Q: The target is the FAD assembly factor SdhE from Pseudomonadota.

Target sequence: MTALIAEEDISRIRWHCRRGMLELDMVLARFLEEHIDRLATPQWQEFERLVALEDQVLWQRITATAVTDSTVERLLRGCIVS

Starting minibinder: PSEEEEFQRRVRIIREQAEIVLKELSKYLSENAKKFLKEFLSSDPSRLQLLMAAIIIRKAVRAAAEEAANQ

Here is the predicted structure of the unmutated complex.
Amino acid sequence: MTALIAEEDISRIRWHCRRGMLELDMVLARFLEEHIDRLATPQWQEFERLVALEDQVLWQRITATAVTDSTVERLLRGCIVS
Amino acid sequence: PSEEEEFQRRVRIIREQAEIVLKELSKYLSENAKKFLKEFLSSDPSRLQLLMAAIIIRKAVRAAAEEAANQ
């Protein structure tokens, strides 16, 4: 009936994506868990544009200290653990 | 198996789960989450998109499990 999805599957996906940025994977996971259900359509569209960037480019955007007009970038920056 | 073969295997597994979640657990998904999973199913996903799909699925399954435990 309903498929069970173990947390092991997510850990395995992170393992196979280890050439990606682990830090970015953690930030995206936190963002999705905290905010995805509350995004309005324009914010979702902005999120889609950000995710389409290469990992290094996205990471530079969300770790920058420059001011941003993007609500989604600000929320992503809030998911970084220092 | 190569890293690319294992990645594609995971894509197939998560696609299968996404179909089940969209069919059976749609009430636990926001409209944006439904749209993401539909796009995920219709295109070749990036590694980040695979991770995102897995997290969205986990949230829906956990929400369903929490509701069942409260009944």
């Amino acid at each position: 009936m309903t498929a069970l999805i173990a947390e092991e599957d997510i850990s395995r996906i992170r393992w196979h994506c280890r050439r990606g940025m682990l830090e970015l994977d953690m930030v995206l996971a936190r963002f999705l868990e905290e905010h995805i259900d509350r995004l309005a359509t324009p914010q979702w569209q902005e999120f889609e544009r950000l995710v389409a960037l290469e990992d290094q480019v996205l990471w530079q955007r969300i770790t920058a200290t420059a001011v941003t007009d993007s609500t989604v970038e600000r929320l992503l920056r809030g998911c970084i653990v220092s | 198996p190569s890293e690319e073969e294992e990645f594609q295997r995971r894509v197939r597994i998560i696609r299968e789960q996404a179909e089940i979640v969209l069919k059976e657990l749609s009430k636990y998904l926001s409209e944006n989450a439904k749209k993401f999973l539909k796009e995920f199913l219709s295109s070749d996903p990036s590694r980040l998109q695979l991770l995102m799909a897995a997290i969205i699925i986990r949230k829906a399954v956990r929400a369903a499990a929490e509701e069942a435990a409260n009944q």

A: All structures and binding effects here are computed predictions, not experimental measurements.

Q: Binder Leu51, in helix 3, rests against target Asp25. Is binding impaired by Leu51→Gly?

A: Yes, predicted binding is severely impaired, and no reliable bound structure emerges. Glycine removes the packing side chain and probably destabilizes the helix too.

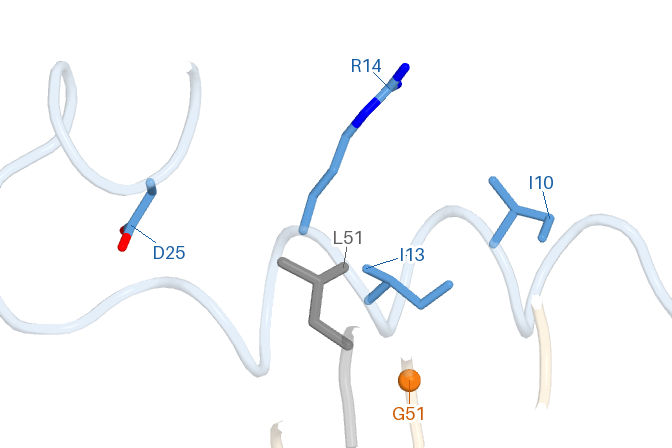
Leu51→Gly near target Ile10, Ile13, Arg14 and Asp25, with the old side chain gray, the new residue orange and target residues blue. Only one of the repeated predictions is pictured each time, with dashes for its possible hydrogen bonds; the text counts only contacts that most of the models share.

Q: Binder Asn32, in helix 2, hydrogen-bonds to the target's Leu39 backbone and touches its Trp44; binder Arg47, in helix 3, meets target Cys17. Any benefit from Asn32→Phe with Arg47→Tyr?

A: None; the pair is a predicted liability, with uncertain docking. Phenylalanine's side chain cannot make asparagine's hydrogen bond, but either mutation could be responsible.

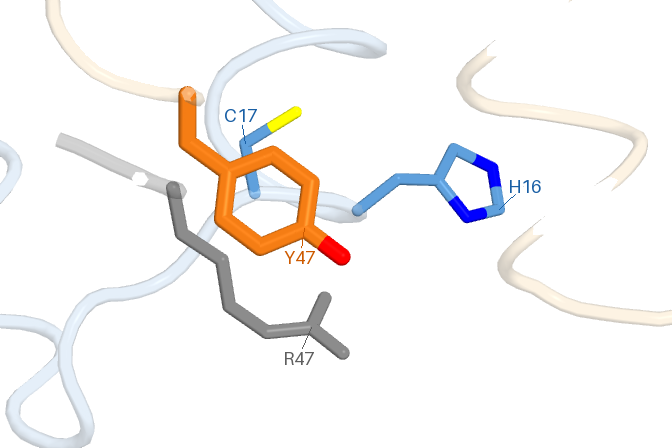
Arg47→Tyr beside target His16 and Cys17.

Q: Binder Glu24, in helix 1, only grazes target Met1 and Thr2. Does Glu24→Ser impair binding?

A: Yes, modelled binding is impaired, and the binder's placement is unclear. Such marginal contacts don't explain the loss.

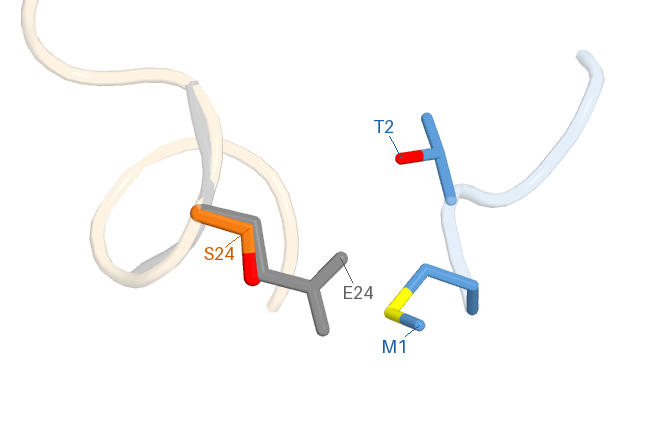
Glu24→Ser, overlaid on the earlier pose, near target Met1 and Thr2.

Q: Binder Arg10, in helix 1, lies against target Arg12 despite their like charges. Does Arg10→Lys make it bind better?

A: No, it is predicted to bind worse, without a dependable pose. Lysine keeps the repulsion and may pack less well than arginine's flat tip.

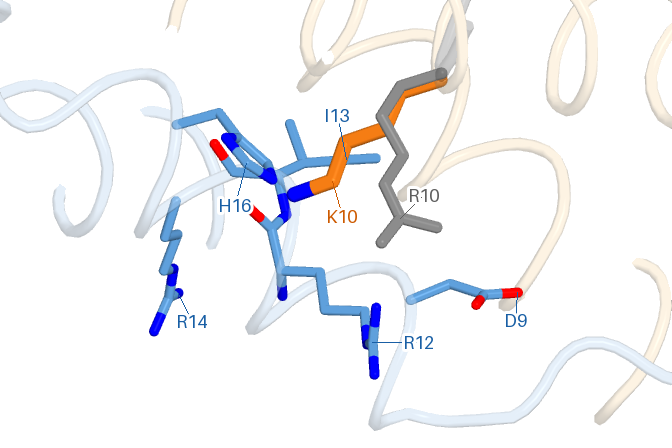
Arg10→Lys, overlaid on the earlier pose, near target Arg12, Ile13 and His16.

Q: In helix 3, binder Leu48 touches target Leu28. Binder Lys59 salt-bridges to target Asp37, touches target Ile36 and hydrogen-bonds to the target's Glu33 backbone. Would Leu48→Tyr and Lys59→Ile, plus the peripheral Glu24→Asp, strengthen the grip?

A: No, the computed grip weakens greatly, leaving no convincing complex. Losing lysine's polar bonds or crowding position 48 could contribute, though the effects aren't separable.

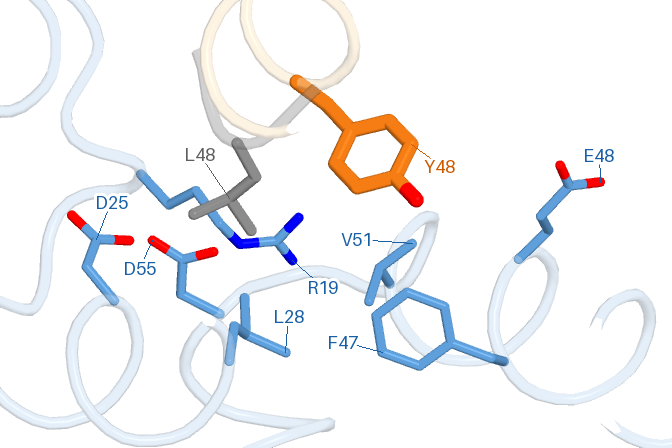
Leu48→Tyr among target Leu28, Phe47 and Val51.

Q: Binder Leu25 brushes target Thr2, and binder Ser30, in a loop, skims target Ile36 and Asp37. Explain whether Leu25→Met and Ser30→Tyr, with Leu48→Val beside target Leu28, gain or lose affinity against the parent, the best design so far.

A: The mutant loses predicted affinity, and its docking is unresolved. Valine's shorter reach and poorer fit in helices may matter, but so may the other mutations.

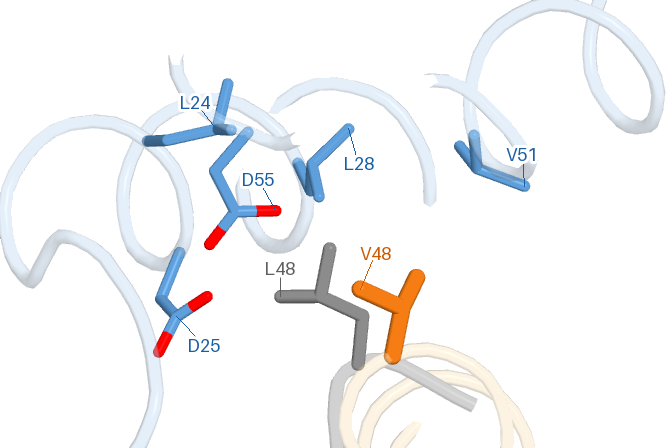
Leu48→Val near target Leu24, Leu28 and Val51.

Q: Binder Leu48 and Leu50 contact target Leu28 and Ile13, respectively. Is binding impaired by Leu48→Phe with Leu50→Gln?

A: Yes, heavily in the prediction, which gives no trustworthy pose. Extra bulk at one position and polarity at the other plausibly disturb hydrophobic packing. The starting design remains the parent.

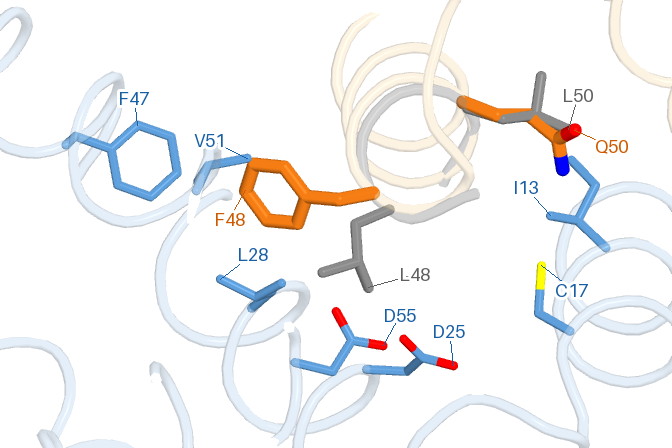
Leu48→Phe and Leu50→Gln, overlaid on the earlier pose, near target Ile13, Leu28 and Phe47.

Q: Binder Gln17, in helix 1, touches target Ile5. In helix 3, Arg58 meets target Ile10 and salt-bridges to target Glu33, while binder Glu66 has no lasting contact. Any benefit from Gln17→Asn, Arg58→Ala and Glu66→Arg?

A: Yes, a predicted benefit, making this the parent. Asn17 and Ala58 retain the isoleucine contacts. Binder Ser46 gains a hydrogen bond to the target's Val51 backbone, and Leu48 reaches target Leu24, though some contacts elsewhere disappear. Better seating may outweigh the lost salt bridge, but no single mutation can be credited.

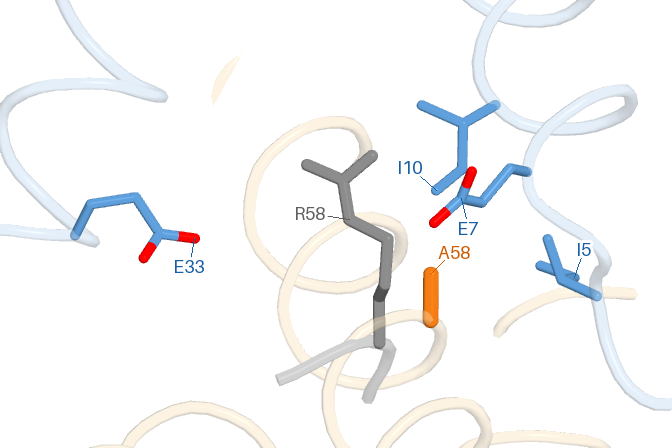
Arg58→Ala near target Ile10 and Glu33.

Q: Binder Gln8 lacks a steady partner, Glu24 grazes target Met1, and binder Met52, in helix 3, nestles against target Leu28, Leu32 and Phe47. Do Gln8→Glu, Glu24→Asn and Met52→Phe make it bind better?

A: No, predicted binding stays about the same, so the parent stands. Phe52 keeps methionine's partners, suggesting this hydrophobic patch accommodates either side chain.

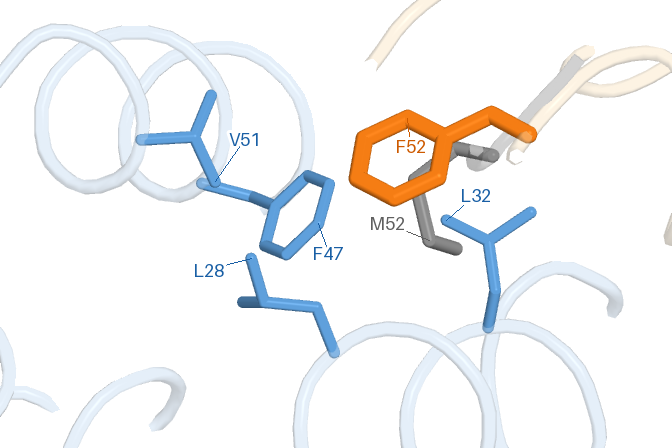
Met52→Phe among target Leu28, Leu32, Phe47 and Val51.

Q: Binder Leu48 now sits among target Leu24, Leu28, Val51, Asp55 and Leu58, and binder Lys59 pairs with target Glu33. Would Leu48→Met with Lys59→Tyr strengthen the grip?

A: No, the modelled grip is far weaker, with no clear binding arrangement. Tyrosine cannot keep the salt bridge, and flexible methionine may fit less snugly; either could contribute.

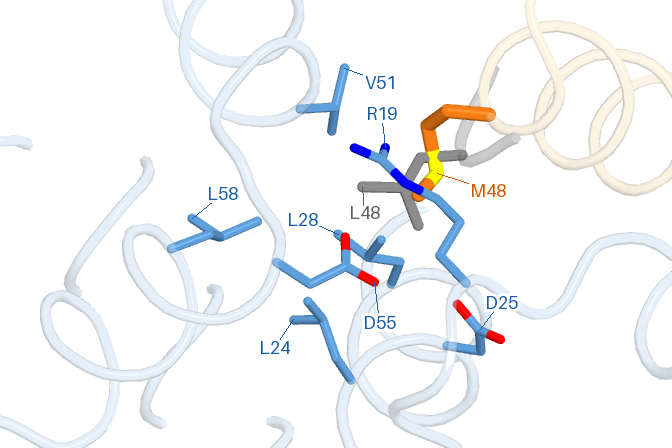
Leu48→Met among target Leu24, Leu28, Val51 and Leu58.

Q: Binder Lys35, in helix 2, leans on target Trp44. Explain whether Lys35→Gly, with Lys59→Glu at the salt bridge to target Glu33, gains or loses affinity.

A: Predicted affinity falls sharply, and the binder cannot be placed reliably. Glu59 probably repels the target's acidic residues, while glycine may loosen helix 2.

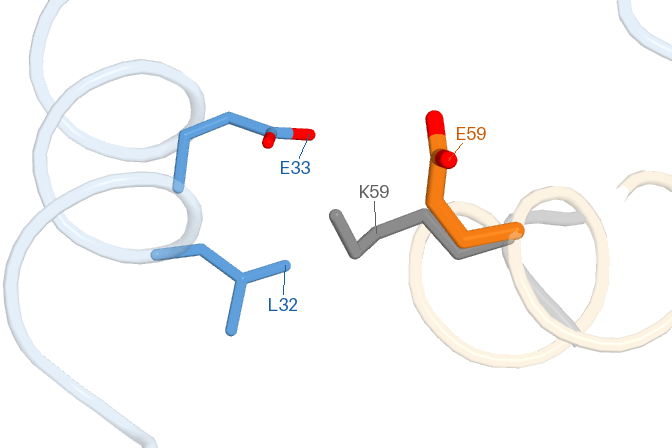
Lys59→Glu, overlaid on the earlier pose, near target Leu32 and Glu33.

Q: Binder Glu24 still skims target Met1, and binder Glu39, in helix 2, has no steady contact. Explain whether Glu24→Ser with Glu39→Ile gains or loses affinity against the parent.

A: It gains greatly in predicted affinity and becomes the parent. Ile39 settles against target Trp44, and the binder shifts. Its Asn17, Ser30 and Asn32 gain hydrogen bonds to the backbone of target Ile5, Asp37 and Arg38, respectively, while binder Ser46 loses its backbone bond and binder Glu3 a salt bridge. Covering tryptophan with a hydrophobic side chain is a plausible driver, since Glu24→Ser alone hurts the starting design, but Glu39→Ile isn't tested alone.

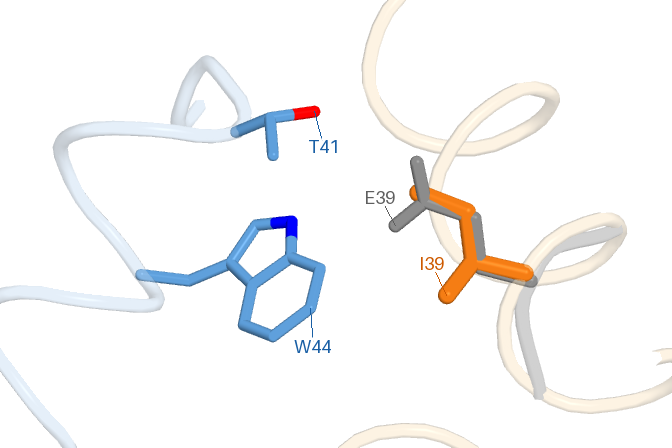
Glu39→Ile near target Thr41 and Trp44, with the old binder overlaid on the new pose.

Q: Binder Glu3 brushes target His16, and binder Leu48 now contacts target Phe47, Glu48 and Val51. Is binding impaired by Glu3→Arg with Leu48→Ile?

A: Yes, computed binding is impaired. Arg3 stays marginal, while Ile48 loses contact with target Glu48. Leucine's shape may fit better, though the charge reversal could also matter.

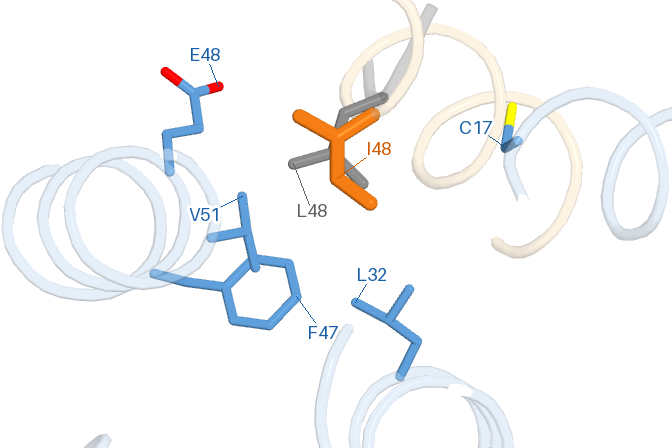
Leu48→Ile near target Phe47, Glu48 and Val51.

Q: Binder Arg10 again lies against the like-charged target Arg12. Any benefit from Arg10→Asn?

A: None; it's a predicted liability. Asn10 hydrogen-bonds to target Arg12 and touches target Ile13, but binder Asn32 and Ala33 lose packing against target Arg38 and Asp37. The local contacts don't explain the drop; since lysine also fares worse, arginine's shape may count.

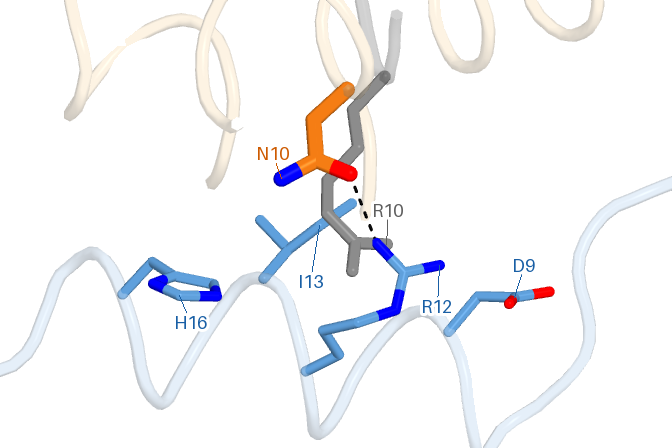
Arg10→Asn near target Arg12 and Ile13.

Q: Binder Asn32 hydrogen-bonds to the target's Arg38 backbone and lies along its Leu39 and Ala40. Does Asn32→Leu impair binding?

A: Yes, predicted binding is badly impaired, with no settled pose. Leucine is similar in size but nonpolar, which points to the hydrogen bond as important.

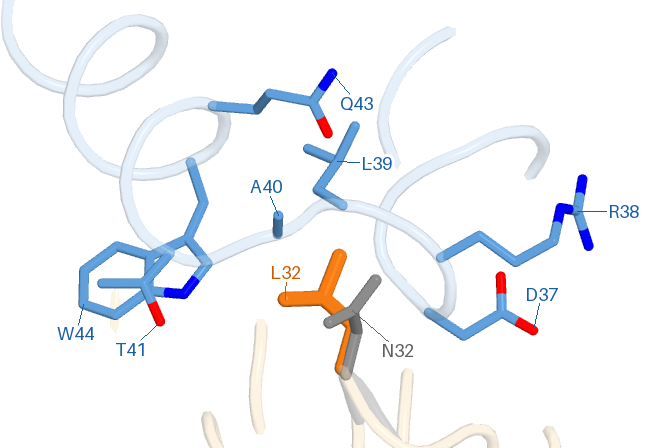
Asn32→Leu, overlaid on the earlier pose, near target Arg38, Leu39 and Ala40.

Q: Binder Ile55, in helix 3, presses against target Leu32 and Ile36. Does Ile55→Thr make it bind better?

A: No, it is expected to bind far worse. Thr55 keeps target Leu32 but trades target Ile36 for Arg14. The binder shifts, and its Ser30 loses the backbone bond. Threonine is probably too small and polar for this patch.

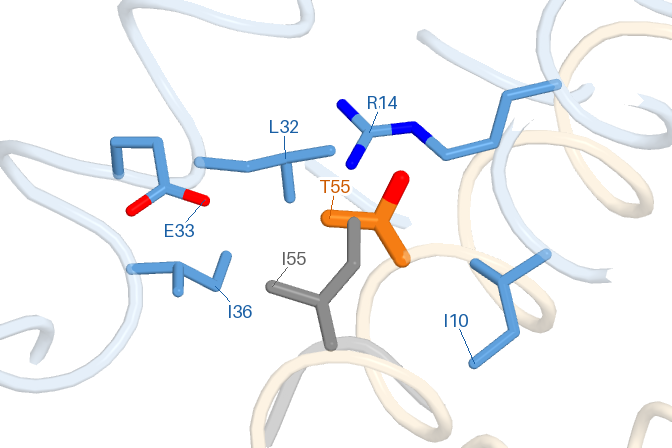
Ile55→Thr near target Arg14, Leu32 and Ile36.

Q: Binder Lys59 bonds to the target's Glu33 backbone and salt-bridges to its Asp37, close to its Arg38. Would Lys59→Arg, with Asn32→Leu at the bond to target Arg38, strengthen the grip?

A: No, the predicted grip weakens drastically, and docking is uncertain. Asn32→Leu does that alone, so this says little about arginine.

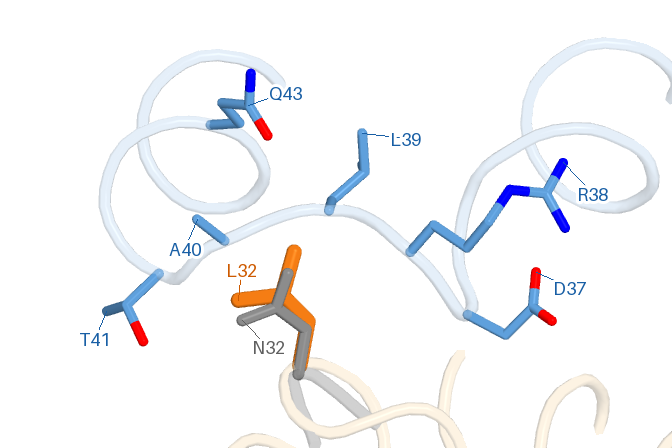
Asn32→Leu, overlaid on the earlier pose, beside target Asp37, Arg38 and Leu39.

Q: Binder Glu16, in helix 1, hydrogen-bonds to target Thr2; binder Ala54, in helix 3, lightly touches target Ile5, Ile10 and Ile13. Explain whether Glu16→Gln with Ala54→Ile gains or loses affinity.

A: It loses much of its computed affinity and lacks a credible pose. Isoleucine may overfill a tight space, though glutamine's share is unknown.

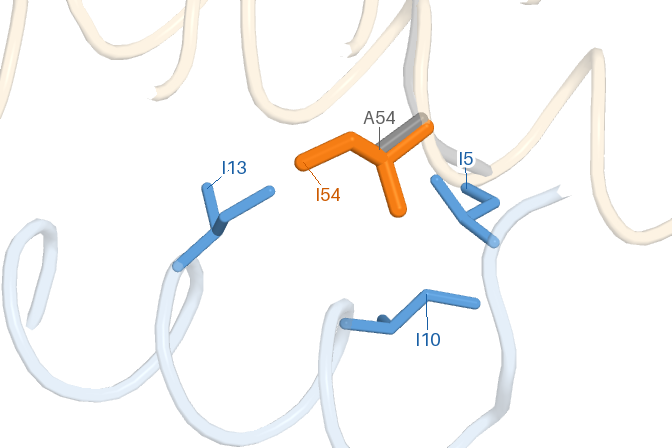
Ala54→Ile, overlaid on the earlier pose, among target Ile5, Ile10 and Ile13.

Q: Binder Lys35 has no steady target contact in this parent. Is binding impaired by Lys35→Glu?

A: Not at all; predicted binding is enhanced, and the mutation is kept. Glu35 gains a hydrogen bond to target Thr41, which likely outweighs binder Met52 losing touch with target Leu32.

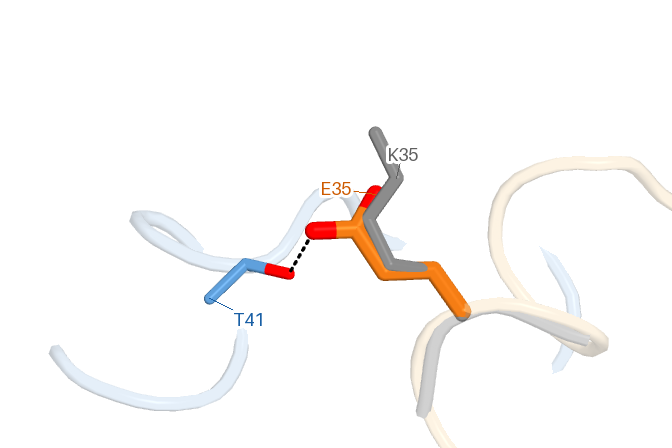
Lys35→Glu beside target Thr41.

Q: Which design comes out best overall?

A: The one carrying Gln17→Asn, Glu24→Ser, Lys35→Glu, Glu39→Ile, Arg58→Ala and Glu66→Arg, predicted to bind far better than the start: PSEEEEFQRRVRIIRENAEIVLKSLSKYLSENAKEFLKIFLSSDPSRLQLLMAAIIIAKAVRAAAREAANQ

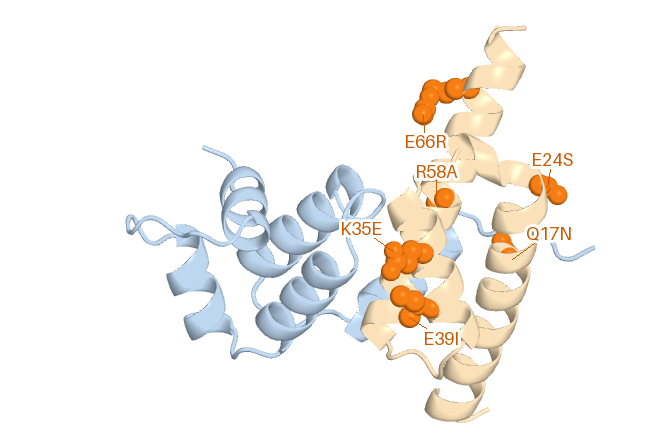
The final complex, with the target pale blue, the binder pale orange and side chains differing from the start as orange spheres.

Q: What does this target want from a binder?

A: The predictions favor a hydrophobic face on helix 3: Leu48 against target Phe47 and Val51, Leu51 against target Ile13 and Leu32, and Ile55 against target Leu32 and Ile36. Binder position 52 appears to accept methionine or phenylalanine. On helix 2, Phe36 and Ile39 cover target Trp44.

Around that core, they favor polar partners: binder Asn17, Ser30 and especially Asn32 for the backbone of the target's loops, Glu35 for target Thr41, and a positive Lys59 for target Asp37.

They disfavor glycine at binder position 51, threonine at 55, leucine at 32, and lysine or asparagine replacing Arg10. Replacing Leu48, removing the positive charge at 59 and enlarging Ala54 also look risky, though that evidence comes only from combined mutations.